# Nanobody mutations against an RNA polymerase alpha C-terminal domain protein

The target is an RNA polymerase alpha subunit C-terminal domain-containing protein from Actinomadura litoris.

Target sequence: MATTRTLQPGDPIALLNLSPRAYNALMREGIRTIGDLAACDAFDLLDIRNFGTKSLDDVHTALIQHGLALKNGAGPA

Starting nanobody, numbered sequentially like the target: QVQLQESGGGLVQAGGSLRLSCAVSGIAVSRAYLYWYRQAPGKQRELVAIIGTSGRTDYADSAKGRFTISRDNTKNTVYLQMDNLKPEDTAVYYCNAGVDRRSYWGQGTQVTVSS

In silico complex, binder last:
Amino acid sequence: MATTRTLQPGDPIALLNLSPRAYNALMREGIRTIGDLAACDAFDLLDIRNFGTKSLDDVHTALIQHGLALKNGAGPA
Amino acid sequence: QVQLQESGGGLVQAGGSLRLSCAVSGIAVSRAYLYWYRQAPGKQRELVAIIGTSGRTDYADSAKGRFTISRDNTKNTVYLQMDNLKPEDTAVYYCNAGVDRRSYWGQGTQVTVSS
């Protein structure tokens, strides 16, 4: 089920309800807003310490639920 | 119109190998990120392997050392070589292409690994 409102680029990534591992890794790297995250591709994220394919899959899944995508990321089916 | 078509699935005994193919039309595989996902019965779909535009690859922990993603730009096809297969690899395998914030999925191919 999609959220009741559209996320904006300035919104915090906390609204994505990512796993703690994914969330903490992104925040440590200064990726704090939806706009920051959407500017990345998958390998930008995979270069982050403690951020692997499970964390990437969390990001893809959360973004899809809000109608969003990484530059070259997996999107909605 | 972008289309992805997986093939190469089937029944194989544990310890065996299979090579999956994903034939792509409508976009050049050299300009996309290509993903293999799998979904076992009763489980969520999970990312297995990635190949980026530069040819850089990465794998889920469950696949490292056993699976290899590759592509052939001339044939516009991406592959997943699966070695030392285990019953827990049984799933429908899907390829996915991501480019310009658009994403395209294949229909999936069944892989069944018997003990």
């Amino acid at each position: 089920m999609a959220t009741t409102r559209t996320l904006q680029p300035g919104d915090p990534i906390a609204l994505l309800n990512l796993s703690p591992r994914a969330y903490n890794a992104l925040m440590r790297e200064g990726i704090r807003t939806i706009g920051d995250l959407a500017a990345c591709d998958a390998f930008d994220l995979l270069d982050i310490r403690n951020f692997g394919t499970k964390s990437l899959d969390d990001v893809h899944t959360a973004l899809i639920q809000h109608g969003l995508a990484l530059k070259n990321g997996a999107g909605p089916a | 119109q972008v289309q992805l078509q997986e093939s190469g699935g089937g029944l194989v005994q544990a310890g065996g190998s299979l090579r999956l193919s994903c034939a792509v039309s409508g976009i050049a595989v050299s300009r996309a990120y290509l993903y293999w996902y799998r979904q076992a019965p009763g489980k969520q779909r999970e990312l297995v392997a990635i190949i980026g535009t530069s040819g850089r690859t990465d794998y889920a922990d469950s696949a490292k050392g056993r699976f290899t993603i590759s592509r052939d730009n001339t044939k516009n096809t991406v592959y997943l070589q699966m070695d030392n297969l285990k019953p827990e690899d049984t799933a429908v395998y899907y390829c996915n292409a991501g480019v310009d914030r658009r994403s395209y999925w294949g229909q999936g191919t069944q892989v069944t690994v018997s003990s």

All structures and binding outcomes here are computed predictions, and none comes from an assay.

## Y35K and V99L

Do Y35K and V99L compromise recognition of the target?

Prediction: Yes, severely, so the starting nanobody remains the template, the best design so far. In CDR1, Y35 rests against target H60 and G73 and hydrogen-bonds to the N72 backbone. Lysine keeps only faint contact, suggesting that a flexible, charged chain replaces the ring poorly. CDR3 position 99 is peripheral either way.

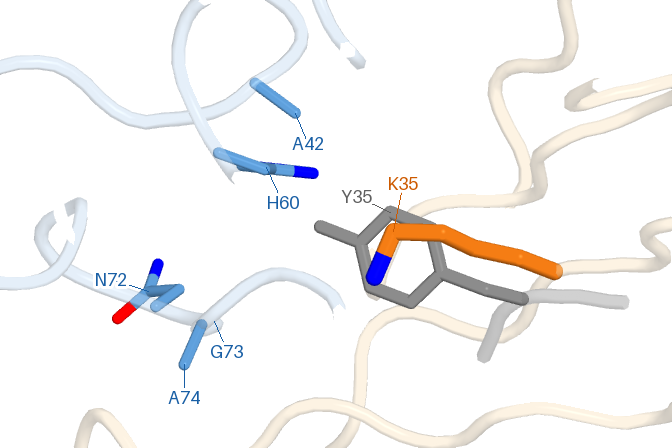
Y35K near target H60, N72 and G73, with the old side chain gray, the new one orange and target residues blue. The close-ups each come from a single predicted structure, whose polar contacts are dashed; only those that persist from model to model count as bonds in the text.

## G52V and R56K

Is this binder improved by G52V and R56K?

Prediction: It appears not; binding worsens greatly, and no reliable complex emerges. In the template's CDR2, G52 grazes target F43, while R56 lies against F43 and forms a salt bridge with D47. Lysine keeps the charge, but valine may crowd a spot where glycine fits.

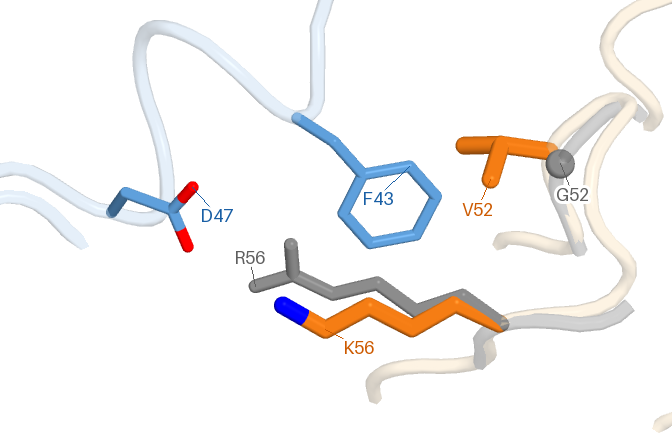
G52V and R56K, overlaid on the template's pose, near target F43 and D47.

## R56K and Y59N

Which direction does binding move with R56K and Y59N?

Prediction: Downward. K56 preserves the contacts with target F43 and D47, and CDR2 position 59 still only brushes target T53. Elsewhere, the binder gains contact with target L46 but loses some with A74 and a backbone hydrogen bond to K71. Keeping the salt bridge seems insufficient, though either mutation could be responsible.

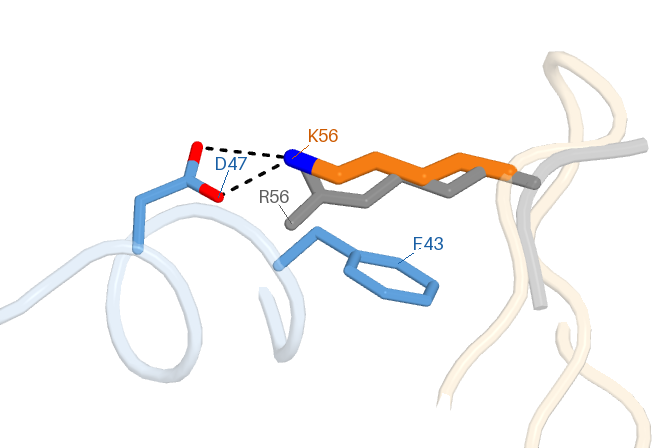
R56K beside target F43 and D47.

## Y33R, G98R and R101Y

Could Y33R, G98R and R101Y boost affinity for the target?

Prediction: No, they likely reduce it sharply, leaving no dependable binding mode. In the template, Y33 of CDR1 hydrogen-bonds to target D41 and contacts A42, F43 and N72. In CDR3, G98 skims target N72 and G73, and R101 bonds to the backbone of A38, A69 and K71. The new arginines may be too bulky, but no mutation is isolated.

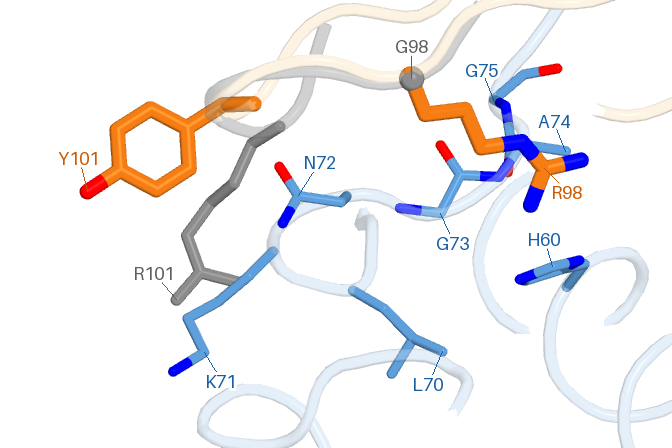
G98R and R101Y, overlaid on the template's pose, near target H60 and L70 through G75.

## Y33Q and S103T

Do Y33Q and S103T compromise recognition of the target?

Prediction: Yes, recognition is compromised. Q33 still touches target F43 and N72 but loses the hydrogen bond to D41. In CDR3, T103 retains contact with target A74 but gives up serine's bond to the G75 backbone. Both replacements are polar, so geometry probably matters beyond polarity.

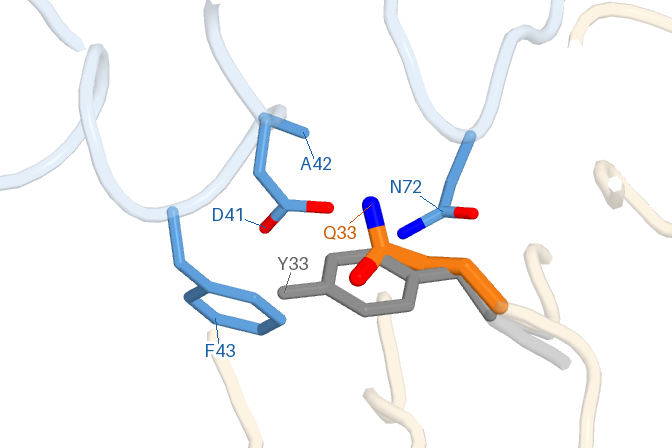
Y33Q among target D41, A42, F43 and N72.

## R56P and Y59A

Is this binder improved by R56P and Y59A?

Prediction: It appears not; binding is far worse, with no credible placement on the target. Proline cannot reproduce R56's salt bridge to target D47, and it restricts the loop backbone. Y59 hardly meets the target, although removing its ring could unsettle the nanobody itself.

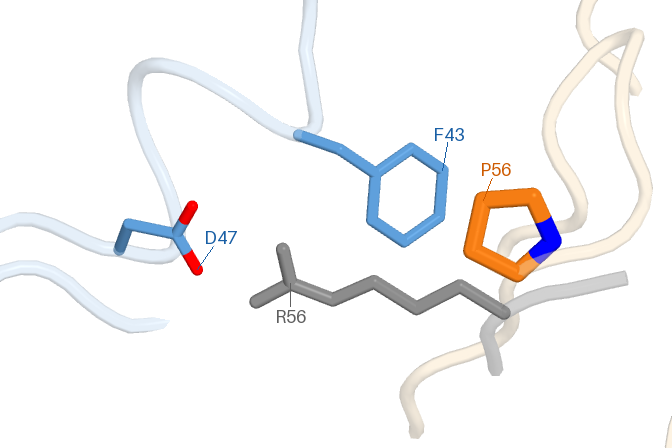
R56P beside target F43 and D47.

## R56M and D100I

Which direction does binding move with R56M and D100I?

Prediction: Steeply downward, and the complex becomes uncertain. Methionine offers a long chain for target F43 but no charge for D47. In CDR3, D100 makes backbone hydrogen bonds with target K71 and N72, and branched isoleucine might disturb the loop shape they require.

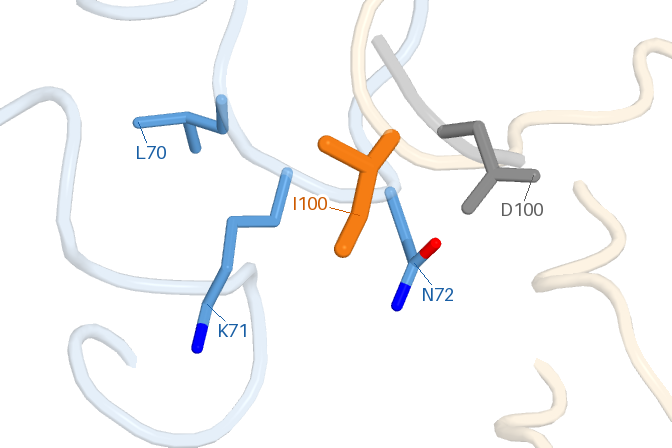
D100I, overlaid on the template's pose, near target L70, K71 and N72.

## Y33H and Y59H

Could Y33H and Y59H boost affinity for the target?

Prediction: Yes, they likely boost binding, and this mutant becomes the template. The smaller H33 ring keeps the hydrogen bond to target D41 and the contacts with F43 and N72, releasing A42. H59 remains marginal to target T53, and binder D58 loses contact with F43. These contacts explain neither the gain nor which histidine supplies it.

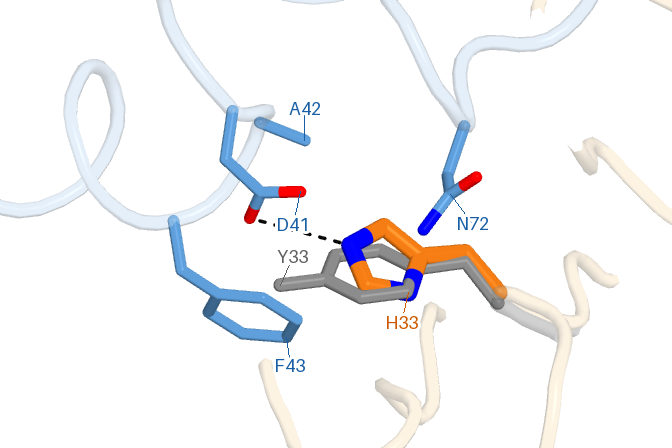
Y33H among target D41, A42, F43 and N72.

## G98N

Does G98N compromise recognition of the target?

Prediction: Yes, badly. Where glycine only skims the target, asparagine hydrogen-bonds to target H60 and touches A69. The nanobody shifts, however, and its Y35 and Y37 lose their hold on target N72, G73 and A74. The added side chain seems to buy new contacts at the expense of more valuable ones.

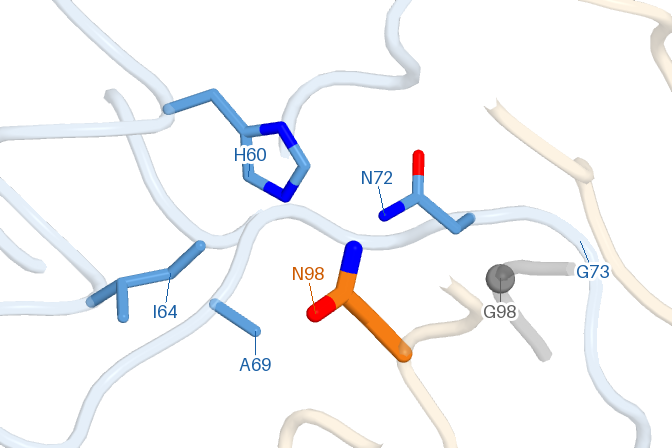
G98N near target H60, I64, A69, N72 and G73.

## V99L, R101A and S103Q

Is this binder improved by V99L, R101A and S103Q?

Prediction: It appears not; binding worsens greatly. L99 stays peripheral, A101 drops arginine's hydrogen bonds, and Q103 leaves target A74 and G75 for H60 and I64. The nanobody again shifts, with the same losses at its Y35 and Y37. Glutamine's longer reach may encourage the move.

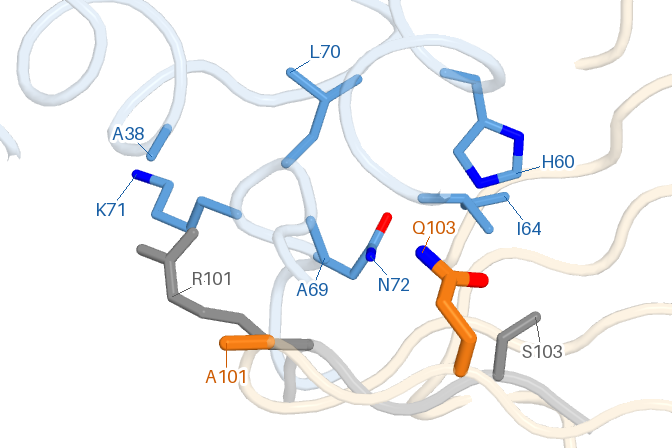
R101A and S103Q near target A38, H60, I64 and A69 through N72.

## T53N, D58N and G98N

Which direction does binding move with T53N, D58N and G98N?

Prediction: Far downward. In CDR2, position 53 only grazes the target before and after, while N58 keeps contact with target L46 but loses target T53. N98 again engages target H60 and displaces the nanobody. Since G98N does similar damage alone, it is the probable cause.

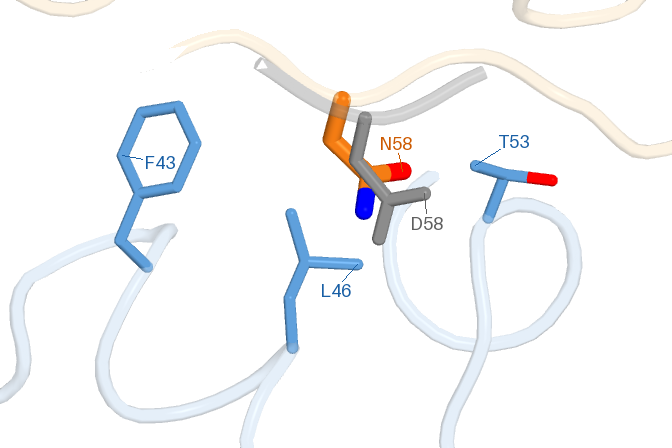
D58N near target F43, L46 and T53.

## Y35W, G52L and R56K

Could Y35W, G52L and R56K boost affinity for the target?

Prediction: No, they likely cut it drastically, and no trustworthy complex forms. Tryptophan lacks the hydroxyl that Y35 can offer the target's N72 backbone and needs more room beside H60. Leucine adds bulk near target F43. Either could interfere, and the share of R56K is unknown.

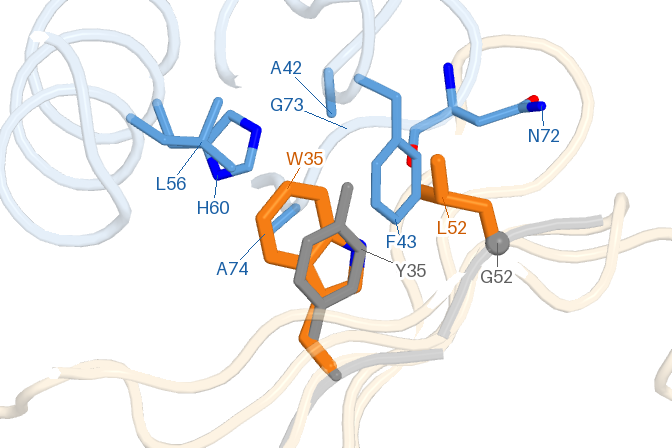
Y35W and G52L, overlaid on the template's pose, near target F43, H60, N72 and G73.

## G52I and T57R

Do G52I and T57R compromise recognition of the target?

Prediction: Yes, severely; the nanobody finds no convincing position. Both original CDR2 residues lightly touch target F43, and both replacements are larger. Valine, leucine and isoleucine at 52 all accompany this result, suggesting a need for glycine's size or flexibility, though none is tested alone.

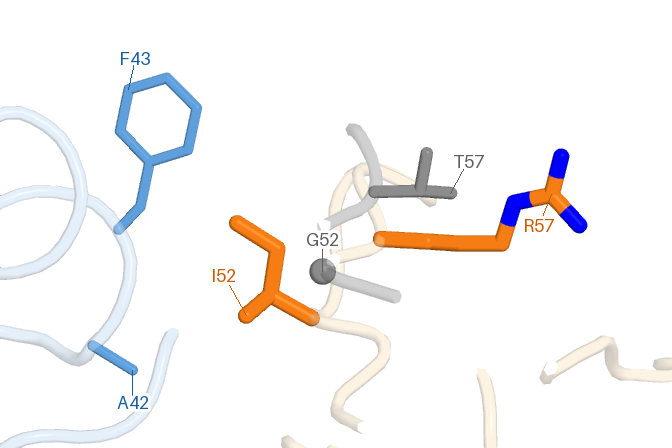
G52I and T57R near target A42 and F43.

## R101A

Is this binder improved by R101A?

Prediction: It appears so, and the mutant becomes the template. Alanine gives up arginine's bonds to target A38, A69 and K71 and makes no lasting contact. In the framework, W105 gains target A74 while L47 loses target T53. The contacts do not explain the gain, but removing a positive charge near target K71 may help. The earlier triple mutant containing R101A therefore probably suffers from its other mutations.

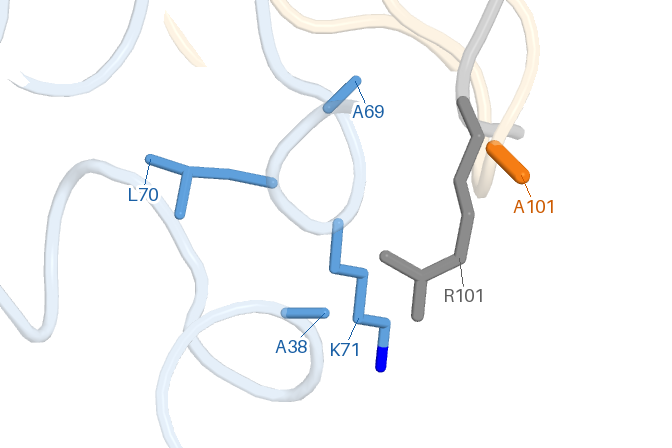
R101A near target A38, A69, L70 and K71.

## H33N, V99F and A101Y

Which direction does binding move with H33N, V99F and A101Y?

Prediction: Upward, making this the new template. N33 lets go of target F43 but keeps the hydrogen bond to D41 and adds one to the N72 backbone. Y101 lies against target A38, L70 and K71 and bonds to the backbone of A38 and K71, restoring contact without a positive charge. F99 remains peripheral. Positions 33 and 101 look the likelier contributors, but the credit cannot be divided.

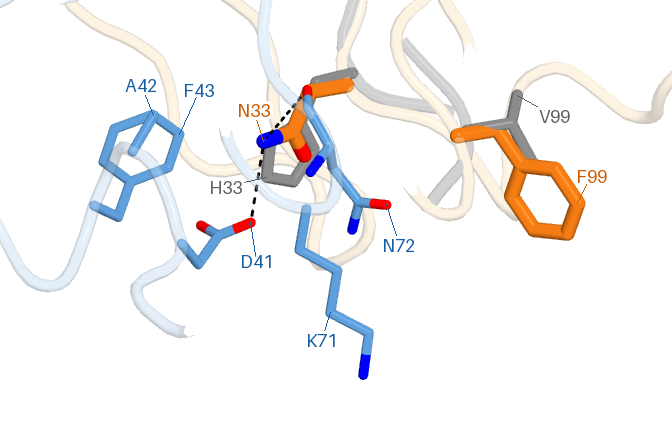
H33N and V99F near target D41, A42, F43, K71 and N72.

## T57Y, D58A and F99L

Could T57Y, D58A and F99L boost affinity for the target?

Prediction: No, binding likely stays level, and the template is kept. Y57 only brushes target F43, as threonine does. A58 loosens the contact with target T53, and L99 skims K71 and N72 just as phenylalanine does. These edge positions seem tolerant, unless opposing effects cancel.

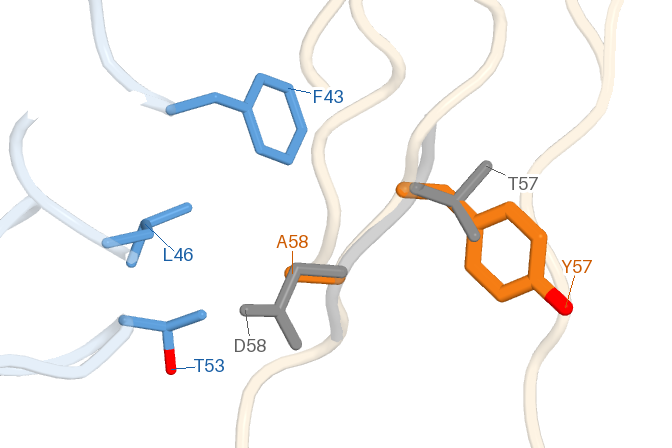
T57Y and D58A near target F43, L46 and T53.

## The final design

The best design overall carries Y33N, Y59H, V99F and R101Y relative to the start. Its predicted binding is far better, and its interface is modelled with confidence.

Final sequence: QVQLQESGGGLVQAGGSLRLSCAVSGIAVSRANLYWYRQAPGKQRELVAIIGTSGRTDHADSAKGRFTISRDNTKNTVYLQMDNLKPEDTAVYYCNAGFDYRSYWGQGTQVTVSS

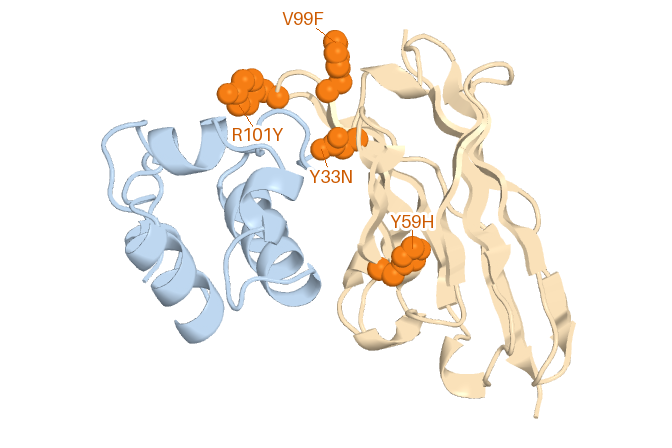
The final complex, with the target pale blue, the binder pale orange and side chains that differ from the start as orange spheres.

## What does this target want from a binder?

The predictions favor a binder that grips the target's loop from K71 to G75, largely through backbone hydrogen bonds. Binder Y35, D100, S103 and W105 supply these, while Y37 bonds to target H60. Position 33 does best with a side chain that reaches target D41, as asparagine, histidine and tyrosine do. At 101, uncharged residues fare well: alanine improves on arginine, and tyrosine features in the best design.

Along the target's helices, the models favor nonpolar contact from binder L47 against target T53, L56 and D57, and from I50 against F43. R56 appears best kept, lying against target F43 and pairing with D47.

The predictions argue against adding side chains at G98 and, less directly, G52. Replacing Y35 or S103 also looks risky, although those mutations are only tested in combinations. New contacts appear unhelpful when they pull the nanobody away from the target's loop.